# Substitutions in an antibody Fv modelled against ATP synthase subunit delta

The target is ATP synthase subunit delta from Actinomycetota, possibly a single domain of it.

Target sequence: MRGEQVAREYGQALFEAAQGKGELEKVAQEIDVVGELFADPEFEGFFQSIKITSEEKKNVFNKVFLQGVSVLTRNFFWVMFDNNRENLFNEMRNEFERLLDEQSRRTVAKVITAVPLNDELKVKVQNRLTETLQKEVILETVVDPSIYGGMLIYANDQIIDASVKSRLNSLREKLIQTG

Starting Fv, numbered sequentially along each chain: VH: EVKLEESGGGLVQPGGSMKLSCAASGFSFRFLTMDWVRQSPEKGLEWVAEILNKVNGFAIHYAESVKGRFTVSRDDSKSSVYLQMNSLRAEDTGIYYCSGLGFDYWGQGTLVTVSA VL: QVVLTQSPGIMSASPGEKVTITCSASSSVDEMYWFQQKPGTSPKLWIYSTSKLASGVPARFRGSGSGTSYSLTISRMEAEDAATYYCQQQDPGSPTFGGGTKLEIK

Predicted structure:
Amino acid sequence: MRGEQVAREYGQALFEAAQGKGELEKVAQEIDVVGELFADPEFEGFFQSIKITSEEKKNVFNKVFLQGVSVLTRNFFWVMFDNNRENLFNEMRNEFERLLDEQSRRTVAKVITAVPLNDELKVKVQNRLTETLQKEVILETVVDPSIYGGMLIYANDQIIDASVKSRLNSLREKLIQTG
Amino acid sequence: EVKLEESGGGLVQPGGSMKLSCAASGFSFRFLTMDWVRQSPEKGLEWVAEILNKVNGFAIHYAESVKGRFTVSRDDSKSSVYLQMNSLRAEDTGIYYCSGLGFDYWGQGTLVTVSA
Amino acid sequence: QVVLTQSPGIMSASPGEKVTITCSASSSVDEMYWFQQKPGTSPKLWIYSTSKLASGVPARFRGSGSGTSYSLTISRMEAEDAATYYCQQQDPGSPTFGGGTKLEIK
């Protein structure tokens, strides 16, 4: 129980630091790679040993990963080694991944329309995007009269597009399939 | 705890070829970064080549003095690293060591003599 | 390529004497490493990351320095410390070694 709370605190701190630096994806990948080392029986025994100093653990860590991990990820392991929390690494990783999944369940959708959306349409757009993206959607609405009709939707660096231009393209694709 | 053992050295004529082997035991080889270092009275210790682990993309680098003539390789299933030496010169004479986790662990070395 | 120059090339010290071996780099390096080698054996990592002692190295050894100037110090020489000591840099560029300092016991 107390170990679980410590692991959550470490995972949370790593997540917040990585998020603040815009490095979440990079840190997630690095944690997975280091996880392979910690799961290896010979190196797991090494890193879990109370006879091995924090400095020796850091030296071996550096020699395996060289410059292949960010300063943030390295500092996380340094703090872990210095405080003798190696036995909680898997729990720390599980918490980090839980937080990463939670963030990915939310997305901001930028909705560009020729005229202002009324409240009824905002609800319909939000509900449709939630179903399509399988995520909690936060709408940012923008009015741009230069689009001729419909709306342009940006989410997750994708265009989800119901404009007149998109409808014409969809019809063209259907005609190509029958030809 | 970590043991490295070189083999394959001997006498060879200039222009000849030789392949050195280094076998590792006592640890999971797939995580080791491996280097070759040679030692001679004239030049002392001289780094020759490195081959990194899978985590670091198996990257390979050579000293300028051996580039184009030497090829390093590894076989993680045999816990071994190799140094293929071609177009050997007298100045390649020396004791060849392999080292693991960079330069943290060293074998006992194997003597290579390039002499007419 | 970074050239490391060790000084002195050879020295003798009496038991109990303080010994200092220097390593000068042709350009700034991040950290210095030191290796001990006795006749008929391979080099052993002695000091890593400028000042950290490798496992089993006696506490009388100390590494220090930064930039282009580094040293290995033995606070009180013992007979077993007689060996050749090599400095090494690993960044920037390719690893390079110093020429060695042969330390003898008087």

All structures here are computed models of the target–binder complex, and the binding outcomes are predicted from them rather than measured.

## Round 1

Heavy Val55→Ile lengthens a CDR-H2 side chain that rests against target Val33 and Phe65. Light Lys52→Asn replaces a CDR-L2 lysine that forms a salt bridge with target Glu55.

The pair is predicted to improve binding, and the variant becomes the current lead. Heavy Ile55 keeps the same partners, and its extra carbon may fit this hydrophobic patch more fully. Light Asn52 only grazes target Glu55. Elsewhere, heavy Arg30 gains a salt bridge to target Glu36, and light Tyr48 settles against target Glu56 and hydrogen-bonds to its backbone. Neither substitution can be credited alone.

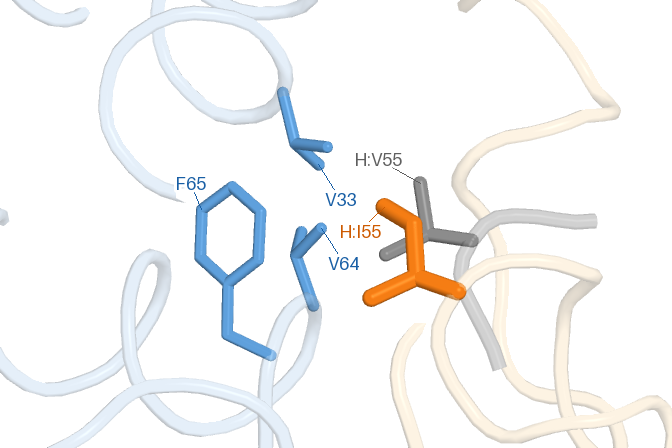
Heavy Val55→Ile beside target Val33, Val64 and Phe65, with the old side chain in gray, the new one in orange and target residues in blue. In every panel, a dashed line is a polar contact in that particular model; the discussion ignores those that don't recur across predictions.

## Round 2

Heavy Asn56→Val alters a CDR-H2 residue that hydrogen-bonds to the backbone of target Val64 and contacts target Leu66. Heavy Leu101→Gln alters a CDR-H3 residue lying against target Lys63.

Together they are expected to hurt binding greatly, so the lead stands. The variant has no reliable placement on the target. Valine cannot make the side-chain hydrogen bond, and glutamine puts a polar group where leucine probably covers the lysine's hydrocarbon stem. Either could contribute.

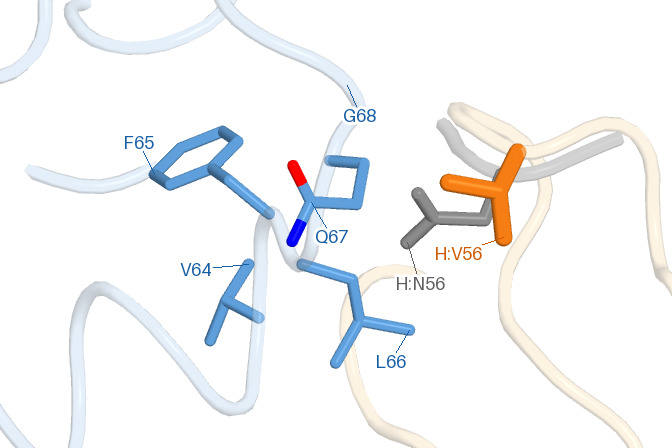
Heavy Asn56→Val, overlaid on the earlier design's pose, near target Val64, Phe65 and Leu66.

## Round 3

Heavy Gly26→Met adds a side chain to CDR-H1 where glycine just brushes target Glu42. Heavy Asn56→Met replaces the asparagine that engages target Val64 and Leu66.

This combination is predicted to impair binding severely and is not kept. With no trustworthy model of the complex, the cause can only be inferred. Methionine, like valine, lacks the amide that bonds to the target backbone, and losing the glycine may also restrict the loop's shape.

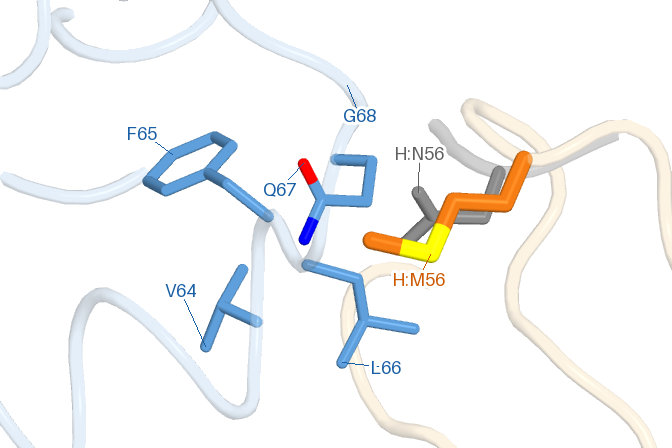
Heavy Asn56→Met, superimposed on the earlier design's pose, with target Val64, Phe65 and Leu66.

## Round 4

Heavy Phe27→Tyr adds a hydroxyl to a CDR-H1 ring that touches target Glu42 and Phe43. Heavy Leu101→Val shortens the side chain next to target Lys63.

The changes are expected to hurt considerably, and the lead is unchanged. The variant's position on the target is uncertain. The hydroxyl may be hard to accommodate among nonpolar neighbours, or valine may fit less well than leucine against the lysine.

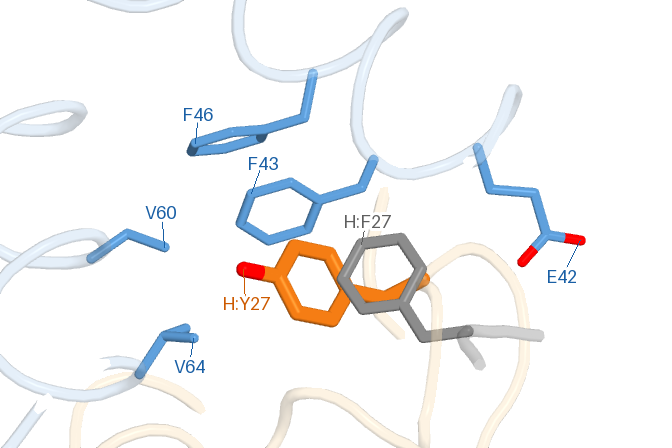
Heavy Phe27→Tyr among target Glu42, Phe43, Phe46, Val60 and Val64.

## Round 5

Heavy Leu32→Phe enlarges a CDR-H1 residue in marginal contact with target Phe43, while heavy Leu101→Phe enlarges the one against target Lys63.

The double substitution is predicted to impair binding sharply and is dropped. Heavy Phe32 remains marginal, whereas heavy Phe101 reaches target Val60, Lys63 and Val64 and makes a backbone hydrogen bond to Lys63. However, heavy Phe27 loses target Glu42 and Phe43, and heavy Asp104 loses its hydrogen bond to target Asn59. The added bulk seems to gain local contacts by displacing established ones.

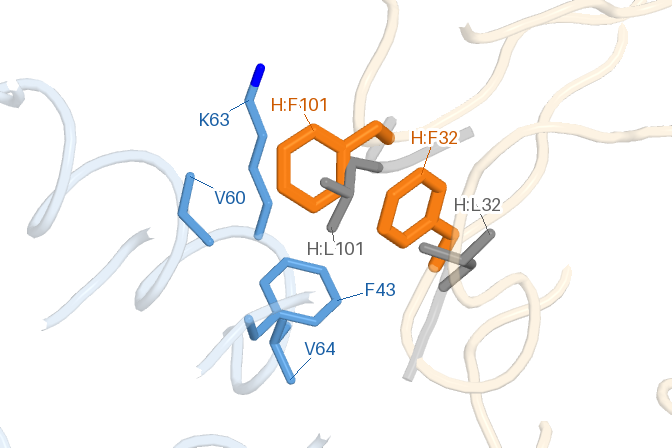
Heavy Leu101→Phe and Leu32→Phe with target Phe43, Val60, Lys63 and Val64.

## Round 6

Heavy Arg30→Asp reverses the charge of a CDR-H1 residue paired with target Glu36. Heavy Ile55→Pro changes the residue that covers target Val33 and Phe65.

These substitutions are expected to hurt, and the lead stays. Heavy Asp30 makes no lasting contact, as might be anticipated for a carboxylate facing an acidic surface. Heavy Pro55 retains target Phe65 but loses Val33, so both charge pairing and hydrophobic coverage shrink.

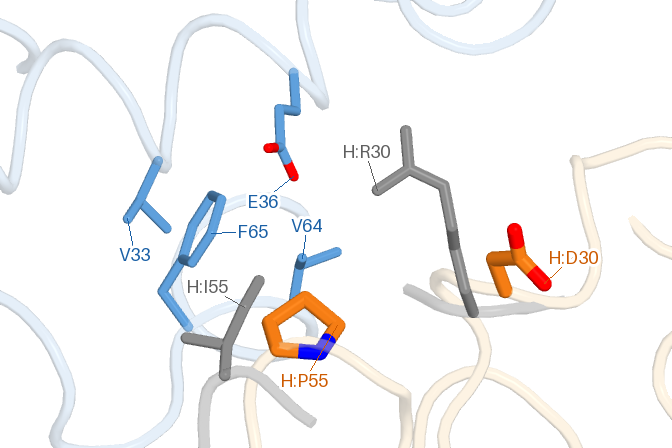
Heavy Ile55→Pro and Arg30→Asp with target Val33, Glu36, Val64 and Phe65.

## Round 7

Heavy Arg30→Lys conserves the positive charge opposite target Glu36. Heavy Asn56→Pro replaces the residue that bonds to the target Val64 backbone and touches target Leu66.

The variant is predicted to impair binding greatly and is set aside. It yields no dependable bound arrangement. Proline removes the amide and constrains the loop. Valine, methionine and proline at heavy position 56 all accompany large predicted losses, which implicates the asparagine, although none is tested alone.

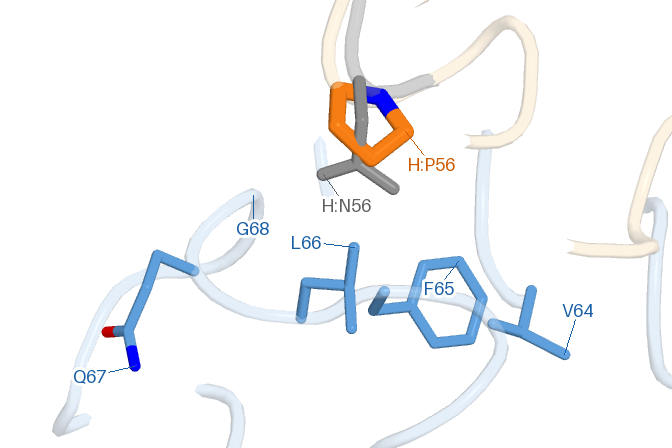
Heavy Asn56→Pro, placed on the earlier design's pose, beside target Val64, Phe65 and Leu66.

## Round 8

Heavy Phe31→Leu removes a CDR-H1 ring nestled among target Glu36, Leu37, Asp40, Phe43 and Val64. Heavy Leu52→Gly removes a CDR-H2 side chain that contacts target Leu66.

The pair is expected to hurt badly, leaving the lead in place. The modelled complex is too uncertain for contacts to be assigned. Both changes take away hydrophobic surface, plausibly leaving gaps at the centre of the interface.

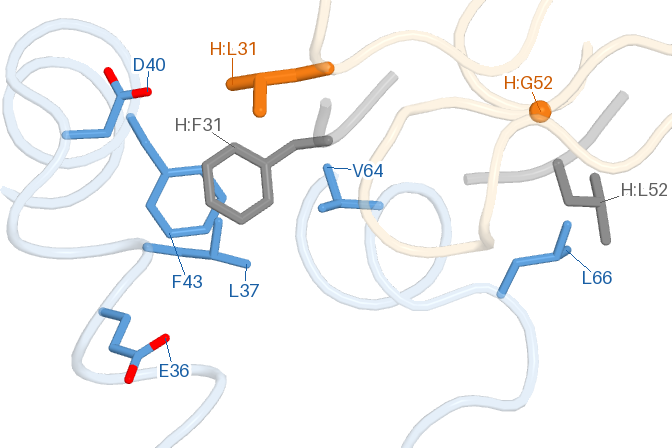
Heavy Phe31→Leu and Leu52→Gly with target Leu37, Phe43, Val64 and Leu66.

## Round 9

Heavy Phe31→Leu, in the pocket around target Leu37, Phe43 and Val64, is now combined with heavy Ile55→Phe, opposite target Val33 and Phe65.

This too is predicted to impair binding severely and is not carried forward. No well-defined pose emerges. The recurring leucine may underfill the pocket, while phenylalanine may be too bulky for the patch that accepts isoleucine.

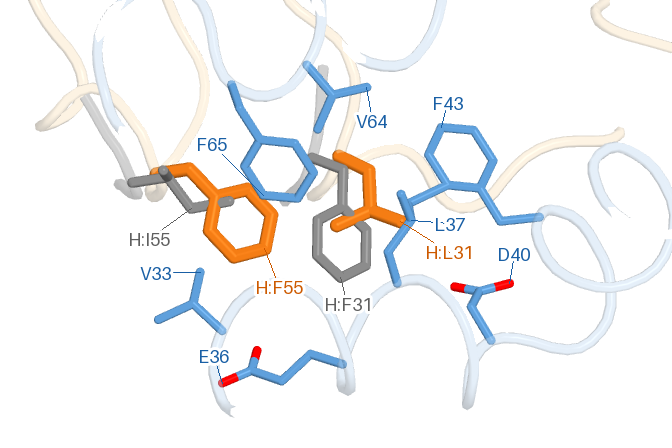
Heavy Phe31→Leu and Ile55→Phe with target Val33, Leu37, Phe43, Val64 and Phe65.

## Round 10

Heavy Leu101→Tyr and light Tyr33→Asp both involve target Lys63, which the leucine lies against and the CDR-L1 tyrosine only skims.

The substitutions are expected to hurt substantially, and the lead is retained. Aspartate could in principle pair with the lysine, but the variant has no reliable pose in which to check. Tyrosine at heavy position 101 may crowd the site, as phenylalanine appears to.

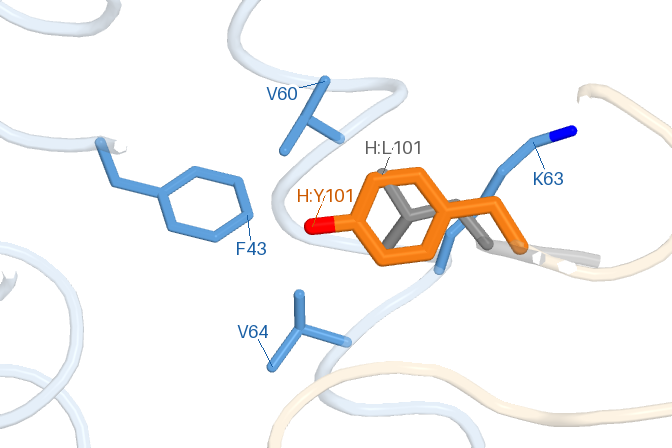
Heavy Leu101→Tyr near target Phe43, Val60, Lys63 and Val64.

## Round 11

Heavy Gly26→Leu adds bulk at a faint contact with target Glu42, and heavy Leu101→Trp places a large ring system beside target Lys63.

The pairing is predicted to impair binding greatly and is discarded. Its placement on the target is unresolved. Polar, smaller and aromatic replacements for heavy Leu101 all accompany large predicted losses, suggesting that both size and hydrophobicity matter there. Each comes with a second change, however, and the loss of heavy Gly26 may contribute here.

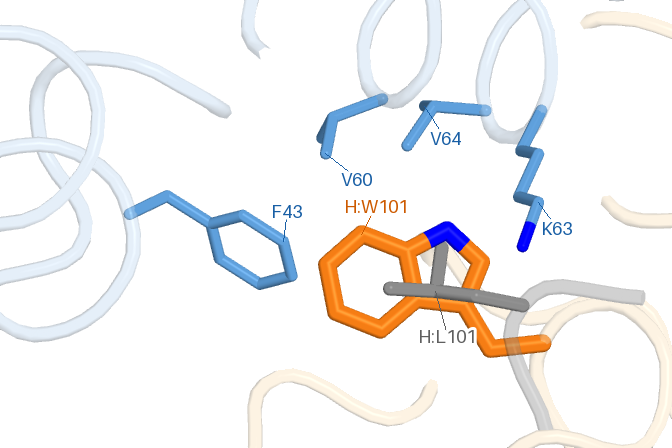
Heavy Leu101→Trp near target Phe43, Val60, Lys63 and Val64.

## Round 12

Heavy Lys54→Arg in CDR-H2 and light Pro92→Val in CDR-L3 change residues that have no consistent contact with the target.

The combination is expected to help and becomes the current lead. Heavy Arg54 forms a salt bridge with target Glu36, while heavy Arg30 shifts from Glu36 to target Asp40. Heavy Ser28 also gains a backbone hydrogen bond to target Glu42. Arginine's longer reach probably lets each of these neighbouring acids, Glu36 and Asp40, have its own partner. Light Val92 stays out of contact, though an indirect contribution cannot be excluded.

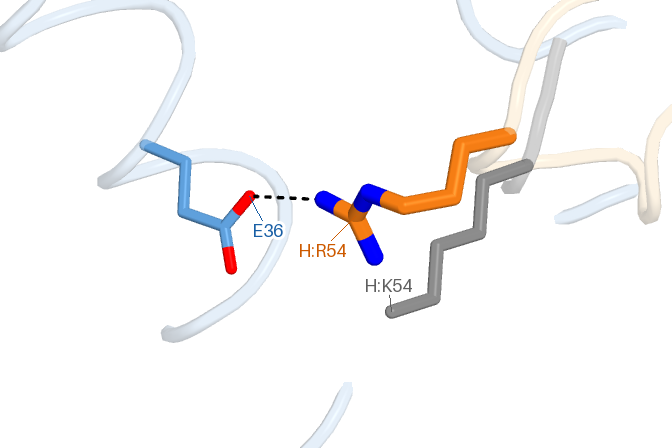
Heavy Lys54→Arg with target Glu36.

## Round 13

Heavy Ile55→Val restores the starting residue against target Val33 and Phe65. Light Asn52→Phe replaces an asparagine that, in the current lead, rests against target Glu55.

The two are predicted to impair binding, so the round 12 lead remains. Both new residues keep the same partners, but light Tyr48 loses contact with target Glu55. The contacts explain little, though the result is consistent with isoleucine fitting the patch better than valine, or with the new ring disturbing the tyrosine.

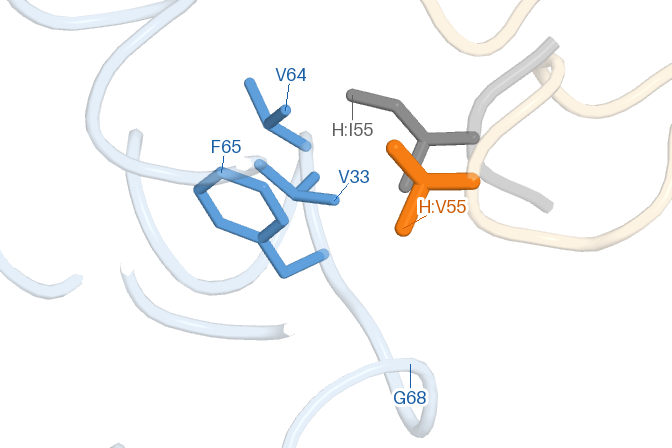
Heavy Ile55→Val with target Val33, Val64, Phe65 and Gly68.

## Round 14

Heavy Phe31→Ile replaces the ring surrounded by target Glu36, Leu37, Asp40, Phe43 and Val64. Heavy Asp104→Tyr replaces a CDR-H3 carboxylate that hydrogen-bonds to target Asn59 and forms a salt bridge with target Lys63.

The variant is expected to hurt binding greatly and is not adopted. Heavy Ile31 retains only target Leu37 and Phe43, while heavy Tyr104 instead bonds to target Glu56 and touches Val60. Light Gln90 gains a hydrogen bond to target Lys63, but heavy Thr33 loses its bond to that residue's backbone, and heavy Ser28 loses its side-chain bond to target Glu42. The new contacts apparently cannot offset an underfilled pocket and a missing salt bridge.

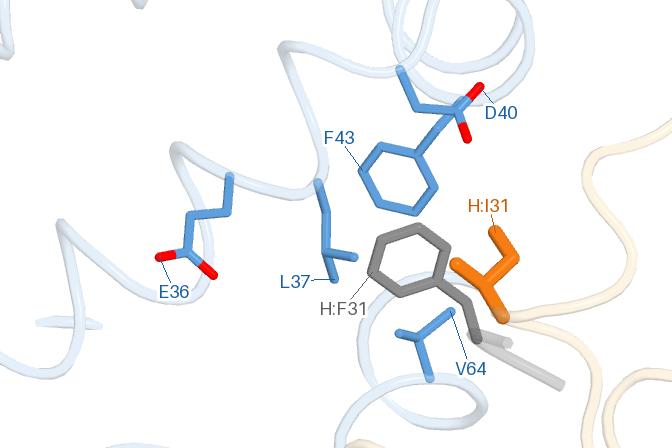
Heavy Phe31→Ile among target Glu36, Leu37, Asp40, Phe43 and Val64.

## Round 15

Heavy Ser28→Phe replaces a CDR-H1 residue that hydrogen-bonds to target Asp40 and Glu42 and touches Phe43. Light Tyr48→His changes a framework residue that spans target Glu55, Glu56 and Asn59 and bonds to the Glu56 backbone.

These changes are predicted to impair binding sharply, and the lead holds. Heavy Phe28 contacts target Phe43 and Val60 without the hydrogen bonds, and light His48 keeps only target Asn59. Heavy Thr33 gains target Leu66, but heavy Phe27, heavy Phe31 and light Asn52 all shed contacts. Losing polar anchors on both chains likely loosens the fit.

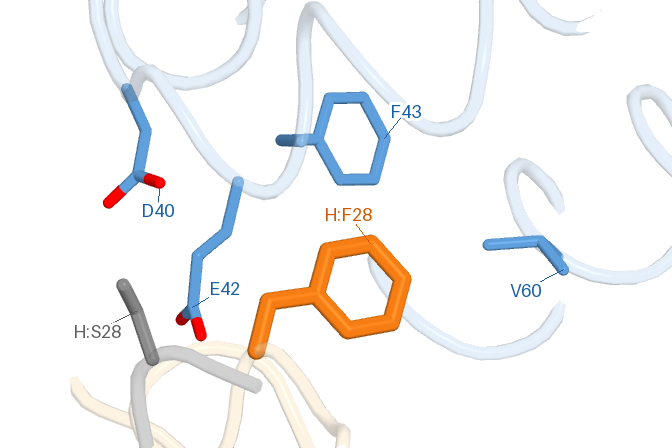
Heavy Ser28→Phe with target Asp40, Glu42, Phe43 and Val60.

## Round 16

Light Tyr48→Trp enlarges the ring that lies along target Glu55, Glu56 and Asn59 and bonds to the Glu56 backbone. Light Asn52→Thr changes its neighbour against target Glu55.

The pair is expected to hurt and is not kept. Light Trp48 covers the same residues but lacks the hydrogen bond, and light Thr52 has no steady contact. Heavy Asp104 sits closer against target Lys63 but loses its bond to target Asn59, and heavy Thr33 loses the Lys63 backbone. Histidine and tryptophan both miss the Glu56 bond, suggesting that the tyrosine hydroxyl matters.

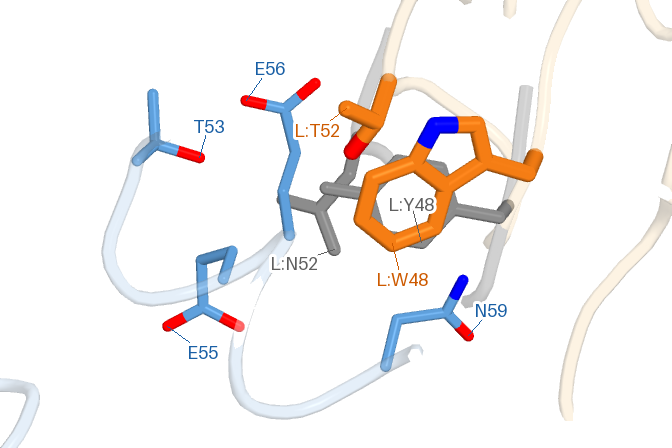
Light Tyr48→Trp and Asn52→Thr with target Thr53, Glu55, Glu56 and Asn59.

## Final design

The best design is the round 12 lead, carrying heavy Lys54→Arg and Val55→Ile with light Lys52→Asn and Pro92→Val. Together these are predicted to improve binding greatly over the start, with moderate confidence in the modelled interface.

Final sequence: VH: EVKLEESGGGLVQPGGSMKLSCAASGFSFRFLTMDWVRQSPEKGLEWVAEILNRINGFAIHYAESVKGRFTVSRDDSKSSVYLQMNSLRAEDTGIYYCSGLGFDYWGQGTLVTVSA VL: QVVLTQSPGIMSASPGEKVTITCSASSSVDEMYWFQQKPGTSPKLWIYSTSNLASGVPARFRGSGSGTSYSLTISRMEAEDAATYYCQQQDVGSPTFGGGTKLEIK

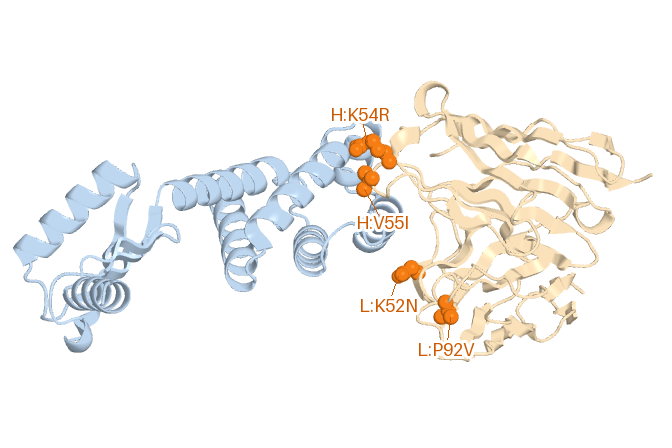
The final complex, with the target in pale blue, the binder in pale orange and side chains that differ from the start as orange spheres.

## What the predictions favor

Because substitutions come in pairs, preferences at single positions are inferences. The predictions favor closely fitted hydrophobic residues: heavy Phe31 among target Leu37, Phe43 and Val64, heavy Phe27 by target Phe43 and Phe46, heavy Ile55 on target Val33 and Phe65, heavy Leu52 on target Leu66, and heavy Leu101 along target Lys63.

Around these, they favor complementary charges, with heavy Arg54 and Arg30 facing target Glu36 and Asp40, and heavy Asp104 facing target Lys63. Heavy Ser28 supplies a small hydroxyl for target Asp40 and Glu42. The target backbone is met by polar side chains: heavy Asn53 and Asn56 at Val64, heavy Thr33 at Lys63, and light Tyr48 at Glu56. Light Asn52 is tolerated beside target Glu55, even without a salt bridge.

The predictions argue against trading these hydrogen bonds for hydrophobic bulk, placing an acid at heavy position 30, shrinking heavy Phe31, adding a large side chain at heavy Gly26, or putting aromatic rings at heavy positions 55 and 101.